Scientist: The target is a bacterial Rrf2 family transcriptional regulator: MFRLSKAAEYAARGLLHLSGNTDRDVSVEEIAKARSVPVPYLAKLFQLLARKGFVRSQRGADGGFSLARSPREITLLEIIEAVEGPIFLNDCLIHKGFCPMDEACPIHDVWKKGQEMFLGHLRGTTLEALVSAAAVKEKKPRSNLKPASGASFLRRKSSVKR

The starting minibinder is: GRAEARAFVEAAIEALRRVFAEYGPDFERDLRIFRELMLQDDDEEDARQSLESFRRDVRETVEFLQREFLGDQAAEAFREFEERLRALQ

The predicted pose of the binder on its target:
């Protein structure tokens, strides 16, 4: 089943943080603290992102990172592929001829169309759009403040067991 | 040096793989990316960072990843990881 690697998740979140703070260099320590991520891990991840052209690094005690490209130009698809490589929803899509039955298989066509739609959505999602969406969500913080019905000593841990 | 750093990361990956043996192939992508990240070339950082400090960073990263994948079981998983890593060295 498709899922993002942890590296891709935190790469996207780190770049989103930079996209909301374009007026300054941002330290890895700041991002790591905000996300409860070890500084060494995030530093290595941003080293990769710098090599891939998403960020510029500044060395030294006051060093940090800034975006190397406009948030309008950086897509979620590029971020994921920079970390993980190309995305495939099924093995038959890895390249033409991967499965010899593809020409006759109607299920292959379903996967192909599904992947085109999914990748198209990721390619159309920019860091700028995500910054705007995050701003909207910050103006609507109360969804997590709704009281649990019937406040209970049997905490939500038993619900999580499912 | 660089050879010792690589050997430690490979031992950490092997130990972590043994702990994750029940989770299937999806974690292998995370392990390959982990190797790539930890062993990126940075001649200036390599010169400044002690091998012991690097090993501590690797272990901290493994503990974090285990927490992300295993939730409540992460503390026990990390103890098993540490035991296996020690045996490989």
């Amino acid at each position: 089943m498709f899922r993002l690697s942890k590296a891709a998740e935190y790469a996207a979140r780190g770049l989103l943080h930079l996209s909301g703070n374009t007026d300054r260099d941002v330290s890895v320590e700041e991002i790591a603290k905000a996300r409860s991520v070890p500084v060494p891990y995030l530093a290595k991840l941003f080293q990769l992102l710098a090599r891939k052209g998403f960020v510029r690094s500044q060395r030294g005690a006051d060093g940090g990172f800034s975006l190397a490209r406009s948030p309008r130009e950086i897509t979620l698809l590029e971020i994921i592929e920079a970390v993980e490589g190309p995305i495939f929803l099924n093995d038959c899509l890895i390249h033409k001829g991967f499965c010899p039955m593809d020409e006759a298989c109607p299920i292959h066509d379903v996967w192909k169309k599904g992947q085109e739609m999914f990748l198209g959505h990721l390619r159309g999602t920019t860091l700028e759009a995500l910054v705007s969406a995050a701003a909207v969500k910050e103006k609507k913080p109360r969804s997590n403040l709704k009281p649990a019905s019937g406040a209970s000593f049997l905490r939500r841990k038993s619900s999580v067991k499912r | 040096g660089r050879a010792e750093a690589r050997a430690f990361v490979e031992a950490a990956i092997e130990a972590l793989r043994r702990v994750f043996a029940e989770y299937g192939p999806d974690f292998e992508r995370d392990l390959r990316i982990f190797r790539e990240l930890m062993l990126q070339d940075d001649d200036e950082e390599d010169a400044r960072q002690s091998l012991e400090s690097f090993r501590r960073d690797v272990r901290e990263t493994v503990e974090f990843l285990q927490r992300e994948f295993l939730g409540d079981q992460a503390a026990e998983a990390f103890r098993e990881f540490e035991e296996r890593l020690r045996a490989l060295q």

Colleague: Every structure and binding outcome here is a prediction from a modelled interface, not a measurement.

Scientist: Binder M38 rests against target K44, and binder D41's backbone hydrogen-bonds to target Q47. What do M38D and D41A do to complex formation?

Colleague: It is predicted to be strongly disfavoured, so the starting design remains the template, our best so far. No reliable pose emerges. Aspartate may be too short and polar to replace methionine against the lysine's hydrocarbon stem.

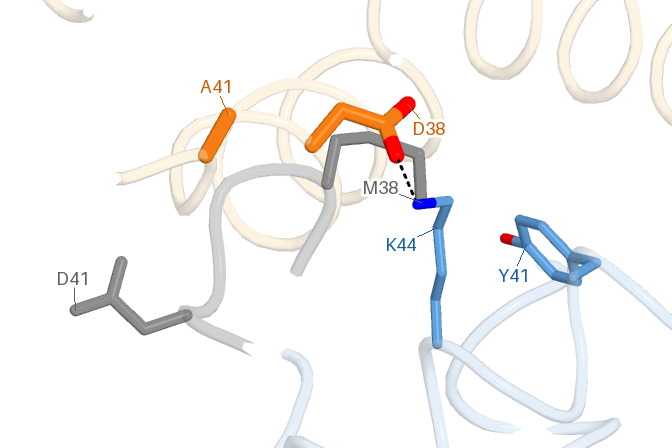
M38D and D41A near target Y41 and K44, with old side chains gray, new ones orange and target residues blue. In every panel, a dashed line is a polar contact in that particular model; the discussion ignores those that don't recur across predictions.

Scientist: In helix 4, binder E60 touches target P38 and P40, and binder L65 touches target K6. Is binding better or worse with E60D and L65F?

Colleague: Much worse, by prediction. The shorter aspartate loses both prolines, and phenylalanine only grazes target Y41, suggesting that reach and shape matter here.

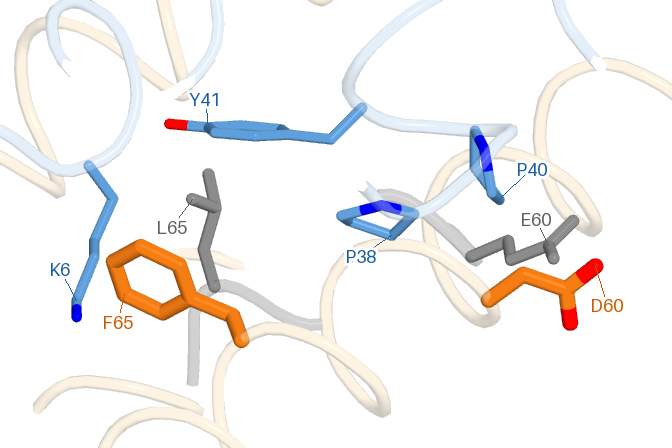
E60D and L65F with target K6, P38, P40 and Y41.

Scientist: Binder I33, in helix 2, lies against target V83 and E84, while binder D57 meets target P40. Any benefit from I33W with D57E?

Colleague: None; they're a large predicted liability. The pose is uncertain, so tryptophan overcrowding the site is only a guess.

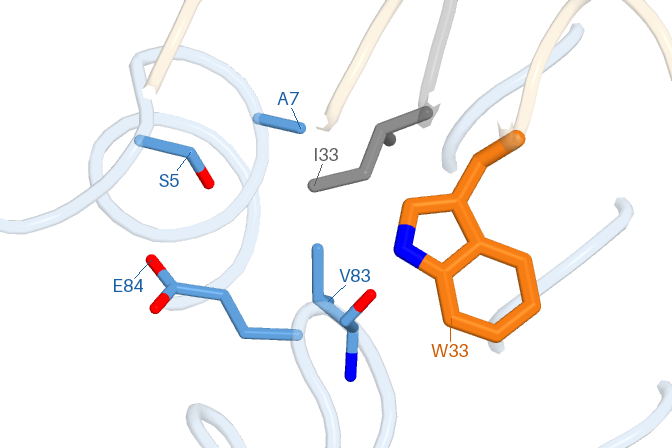
I33W overlaid on the earlier pose, with target S5, A7, V83 and E84.

Scientist: Binder E36 has no stable contact, and binder T61 touches target Y41. Say we introduce E36R and T61I: gain, loss or no real change?

Colleague: A predicted gain, and this variant becomes the template. Arginine lies against target L48 and hydrogen-bonds to the backbone of target A82 and V83, despite positive target R51 and K52 nearby. Isoleucine covers target P40 and Y41, plausibly suiting their rings better than polar threonine. Either replacement could be responsible.

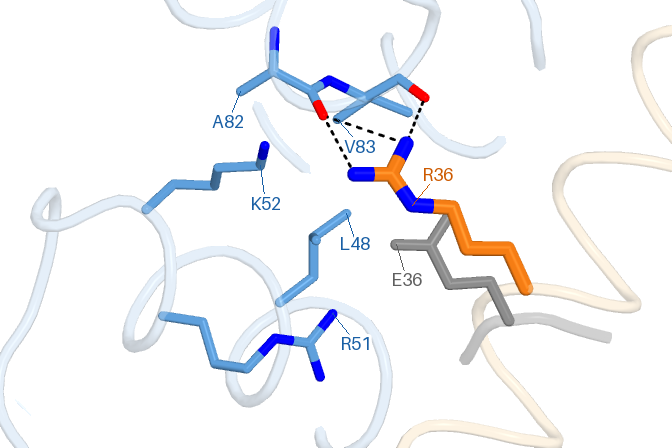
E36R with target L48, R51, K52, A82 and V83.

Scientist: Binder L37 nestles among target K44, L45 and L48. Binder loop residue Q40 touches target Q47, L48 and R51, hydrogen-bonding to R51 and the backbone of K44 and L48. Do L37K and Q40L affect binding at all?

Colleague: Yes, they weaken predicted binding greatly, leaving no dependable pose. Lysine probably puts charge into a greasy patch, and leucine's side chain cannot make glutamine's hydrogen bonds.

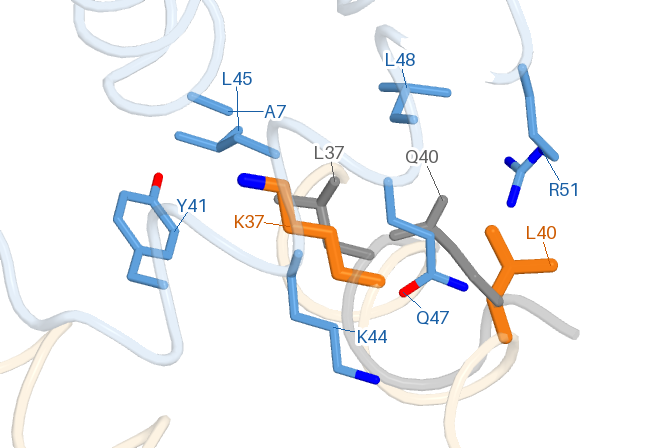
L37K and Q40L overlaid on the earlier pose, with target K44, L45, Q47, L48 and R51.

Scientist: Binder E44 forms a salt bridge with target R59, and binder I61 covers target P40 and Y41. Are E44K and I61M favourable?

Colleague: No, highly unfavourable in the model. Methionine keeps both partners, but lysine loses the bridge, making charge reversal the likelier cause.

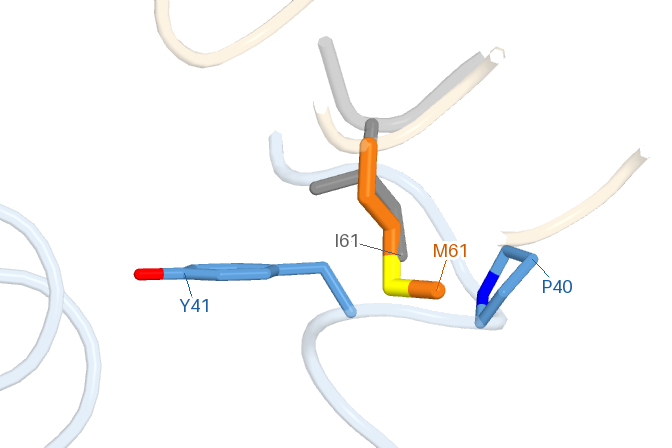
I61M with target P40 and Y41.

Scientist: Binder I33 touches target V83 and E84, and binder R36 engages target L48, A82 and V83. How does complex formation respond to I33L and R36V?

Colleague: It is predicted to be about the same, so the template stays. The pose moves, leucine meets target A7 and V83, and valine finds no lasting partner. Either the arginine's contacts are dispensable or the new packing compensates.

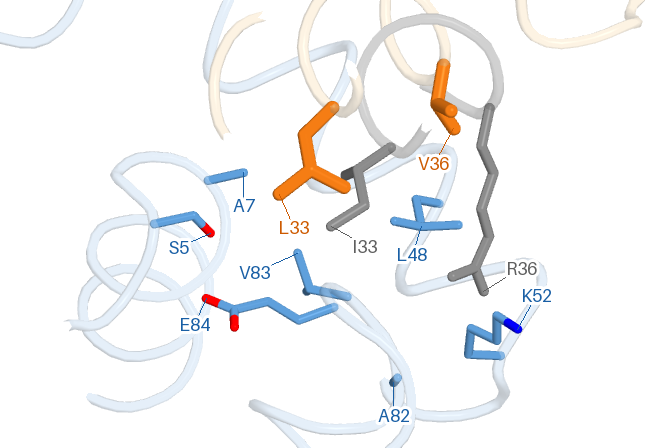
I33L and R36V with target A7, L48, A82, V83 and E84.

Scientist: Binder R36 still bonds to the target backbone, while binder E82, in helix 5, has no stable contact. Better or worse with R36F and E82Y?

Colleague: Worse; predicted binding drops. Phenylalanine keeps only target L48, and tyrosine gains no partner. Lost hydrogen bonds alone are a weak explanation, since the valine variant lacks them too; ring bulk or E82Y may contribute.

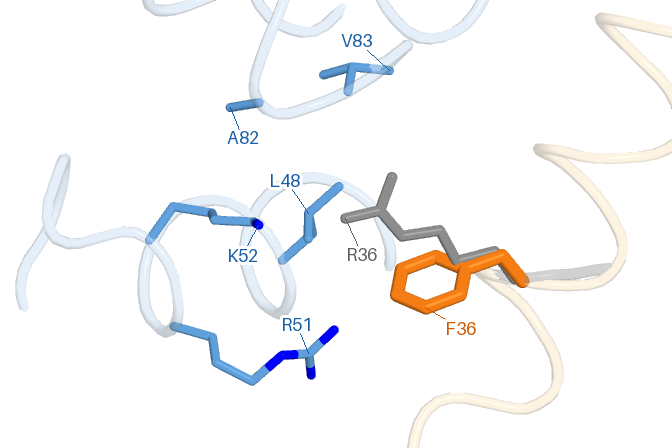
R36F with target L48, R51, K52, A82 and V83.

Scientist: Binder A5, in helix 1, makes no lasting contact, and binder loop residue F27 just brushes target R3. Any benefit from A5L and F27A?

Colleague: Yes, a predicted benefit, and both join the template. The contacts are essentially unchanged and don't explain it.

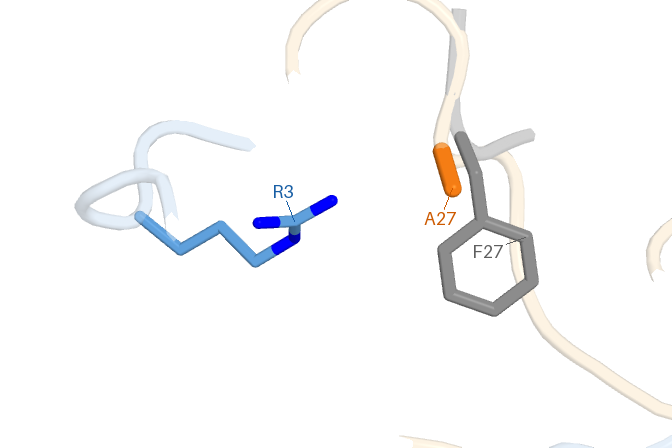
F27A beside target R3, with the old binder overlaid on the new pose.

Scientist: Binder E68 lies against target K6 and Y10, making a salt bridge and a hydrogen bond respectively. Binder E80 has no regular partner. Gain, loss or no change from E68F and E80R?

Colleague: A large predicted loss. The binder shifts, phenylalanine retains only packing against target K6, and binder F69 loses that lysine. The arginine gains no contact, so glutamate's missing polar interactions are the likely cause.

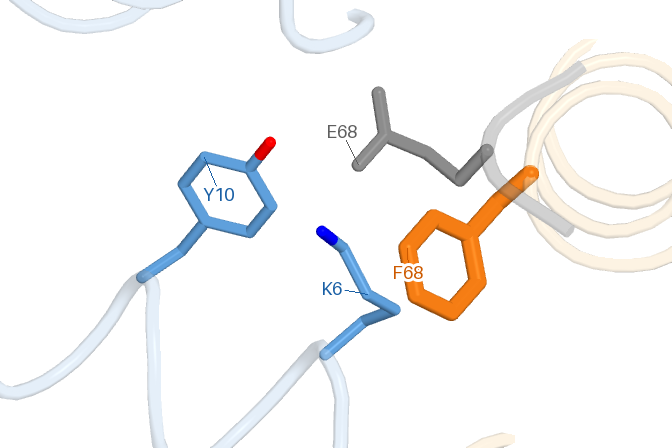
E68F with target K6 and Y10.

Scientist: Binder M38 touches target K44, and binder Q40 bonds to the backbone of that same target helix. Do M38Y and Q40D change binding?

Colleague: Yes, they're expected to weaken it. In an altered pose, tyrosine keeps target K44, but aspartate only skims target R51. It is shorter than glutamine and lacks the amide that donates hydrogen bonds, which may explain the drop.

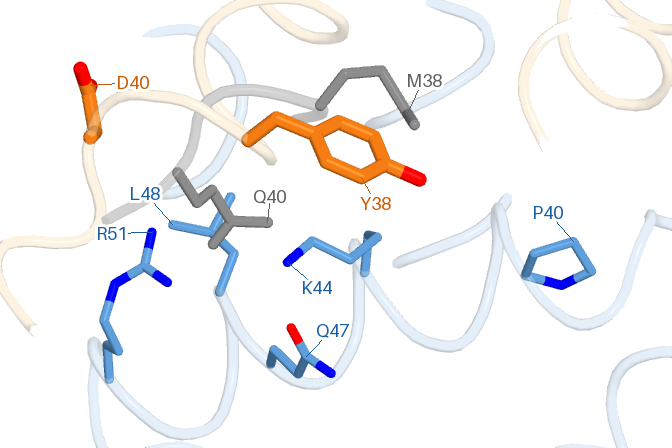
M38Y and Q40D with target K44, Q47, L48 and R51.

Scientist: Binder loop residue G24 has no stable contact, whereas binder Q40 has those backbone bonds and touches target Q47, L48 and R51. Is G24Y with Q40W favourable?

Colleague: No, it is predicted to be very unfavourable. Tyrosine packs against and hydrogen-bonds to target R3, and tryptophan touches target L48 and R51. But the pose moves, and the backbone bonds from binder positions 26 and 40 disappear. Aromatic packing seems a poor substitute.

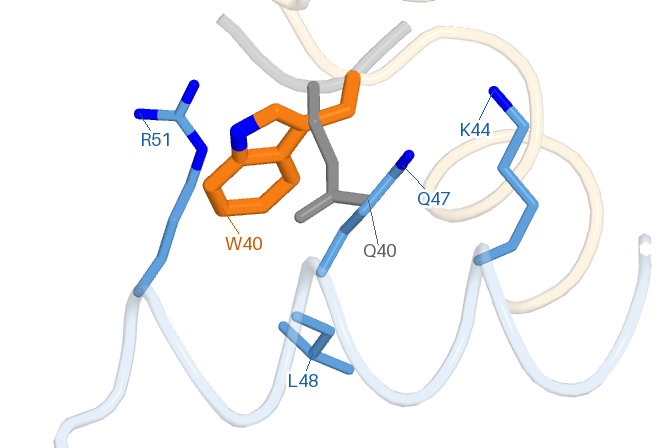
Q40W with target K44, Q47, L48 and R51.

Scientist: Binder A21 has no regular target partner, and binder M38 leans on target K44. What do A21R and M38F mean for complex formation?

Colleague: It is predicted to be disfavoured. Arginine finds no partner and phenylalanine keeps the lysine, but the pose changes, costing binder Q40 its packing against target Q47 and its bond to target L48. A rigid ring may displace the neighbouring loop.

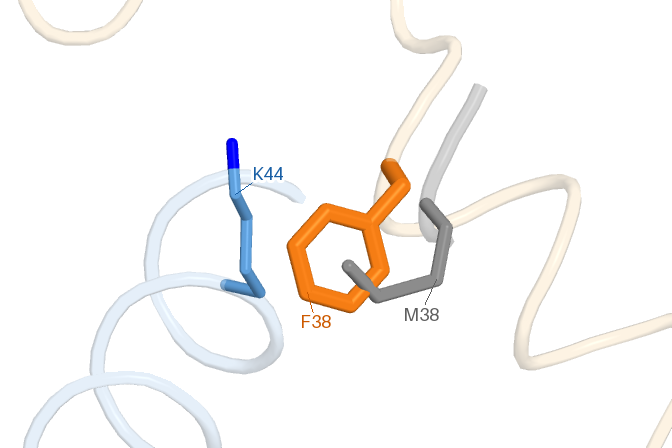
M38F with target K44.

Scientist: Binder D30 forms a salt bridge with target R3, touches target S5 and bonds to the backbone of target K6, which binder L65 also touches. Better or worse with D30K and L65I?

Colleague: Far worse; predicted binding plunges. The lysine loses all those contacts, and isoleucine meets target Y41 in a shifted pose. This positive stretch of the target probably repels the added lysine.

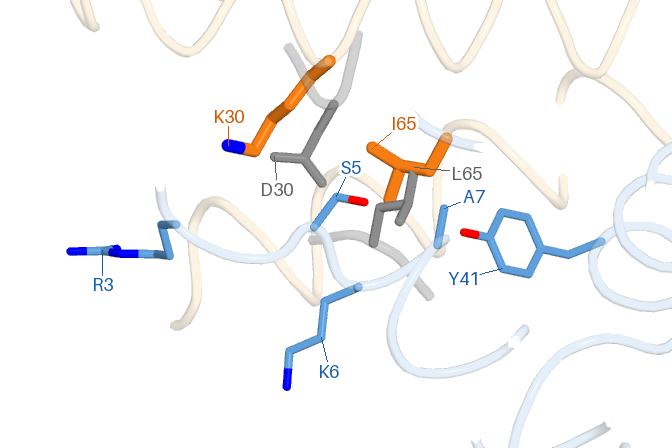
D30K and L65I with target R3, S5, K6 and Y41.

Scientist: Binder loop residue D42 touches target Q47, while binder L70 has no lasting contact. Any benefit from D42N and L70R?

Colleague: None; they're a predicted liability. Asparagine keeps target Q47 and arginine gains nothing. Elsewhere, binder D30 loses target S5 and K6, and binder I33 loses target V83, so the harm may be indirect.

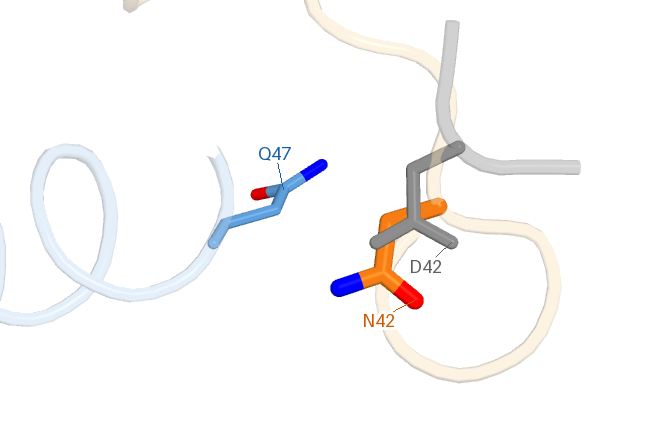
D42N with target Q47.

Scientist: Binder D26's backbone hydrogen-bonds to target R3, which binder A27 grazes. Say we introduce D26G and A27L: gain, loss or neither?

Colleague: A large predicted loss. Both now merely brush that arginine, and the bond is gone. Glycine may loosen the loop, or position 27 may prefer a small residue.

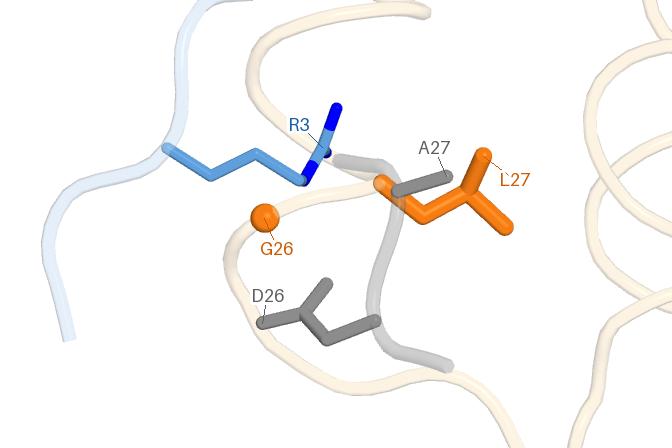
D26G and A27L beside target R3, with the old binder overlaid on the new pose.

Scientist: Binder D57 meets target P40, and binder E60 spans target P38 and P40. Do D57Y and E60L do anything to binding?

Colleague: Yes, they weaken it sharply in the model. Tyrosine keeps target P40, but leucine hardly reaches target P38. The pose shifts, and new polar contacts with target K44 and Q47 apparently cannot offset packing lost along binder helix 4.

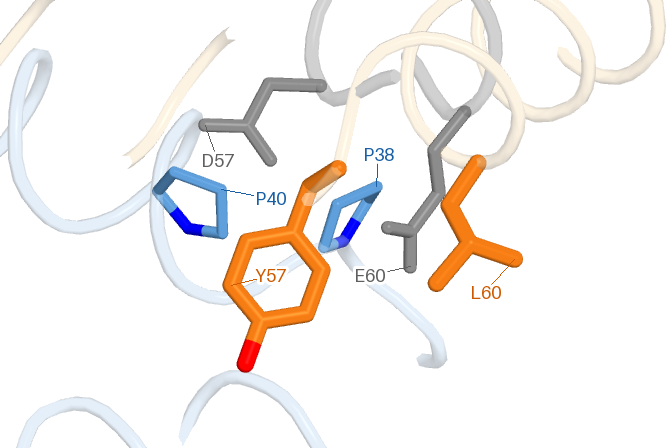
D57Y and E60L with target P38 and P40.

Scientist: Which design is best overall?

Colleague: The template carrying A5L, F27A, E36R and T61I, which has a confidently modelled interface and is predicted to bind far better than the start: GRAELRAFVEAAIEALRRVFAEYGPDAERDLRIFRRLMLQDDDEEDARQSLESFRRDVREIVEFLQREFLGDQAAEAFREFEERLRALQ

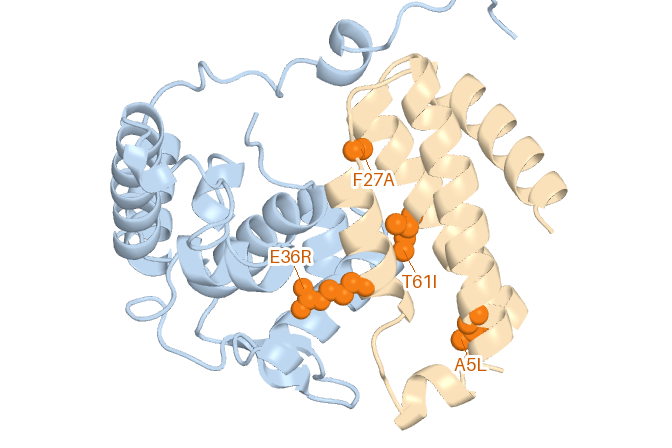
The final complex, with the target pale blue, the binder pale orange and side chains that differ from the start as orange spheres.

Scientist: What does this target want from a binder?

Colleague: The predictions favour hydrophobic packing bordered by precise polar contacts. Binder I33 and L37 supply medium-sized aliphatic side chains to target V83, L45 and L48, while binder M38 lies along target K44. Binder I61 and aromatic F64 cover the region around target Y41, and binder L65 and F69 meet target K6.

Around these, they favour acidic binder D30 and E68 facing target R3 and K6, binder D26's backbone bond, binder Q40's amide against the target backbone, and binder E60's reach to the prolines. Binder R36 adds backbone bonds but appears replaceable, and a small residue may suit binder position 27.

They argue against reversing interface acids, charging the hydrophobic patch, and placing aromatic rings at binder positions 33, 38 or 40. Because the replacements come in pairs, each single-position preference remains an inference.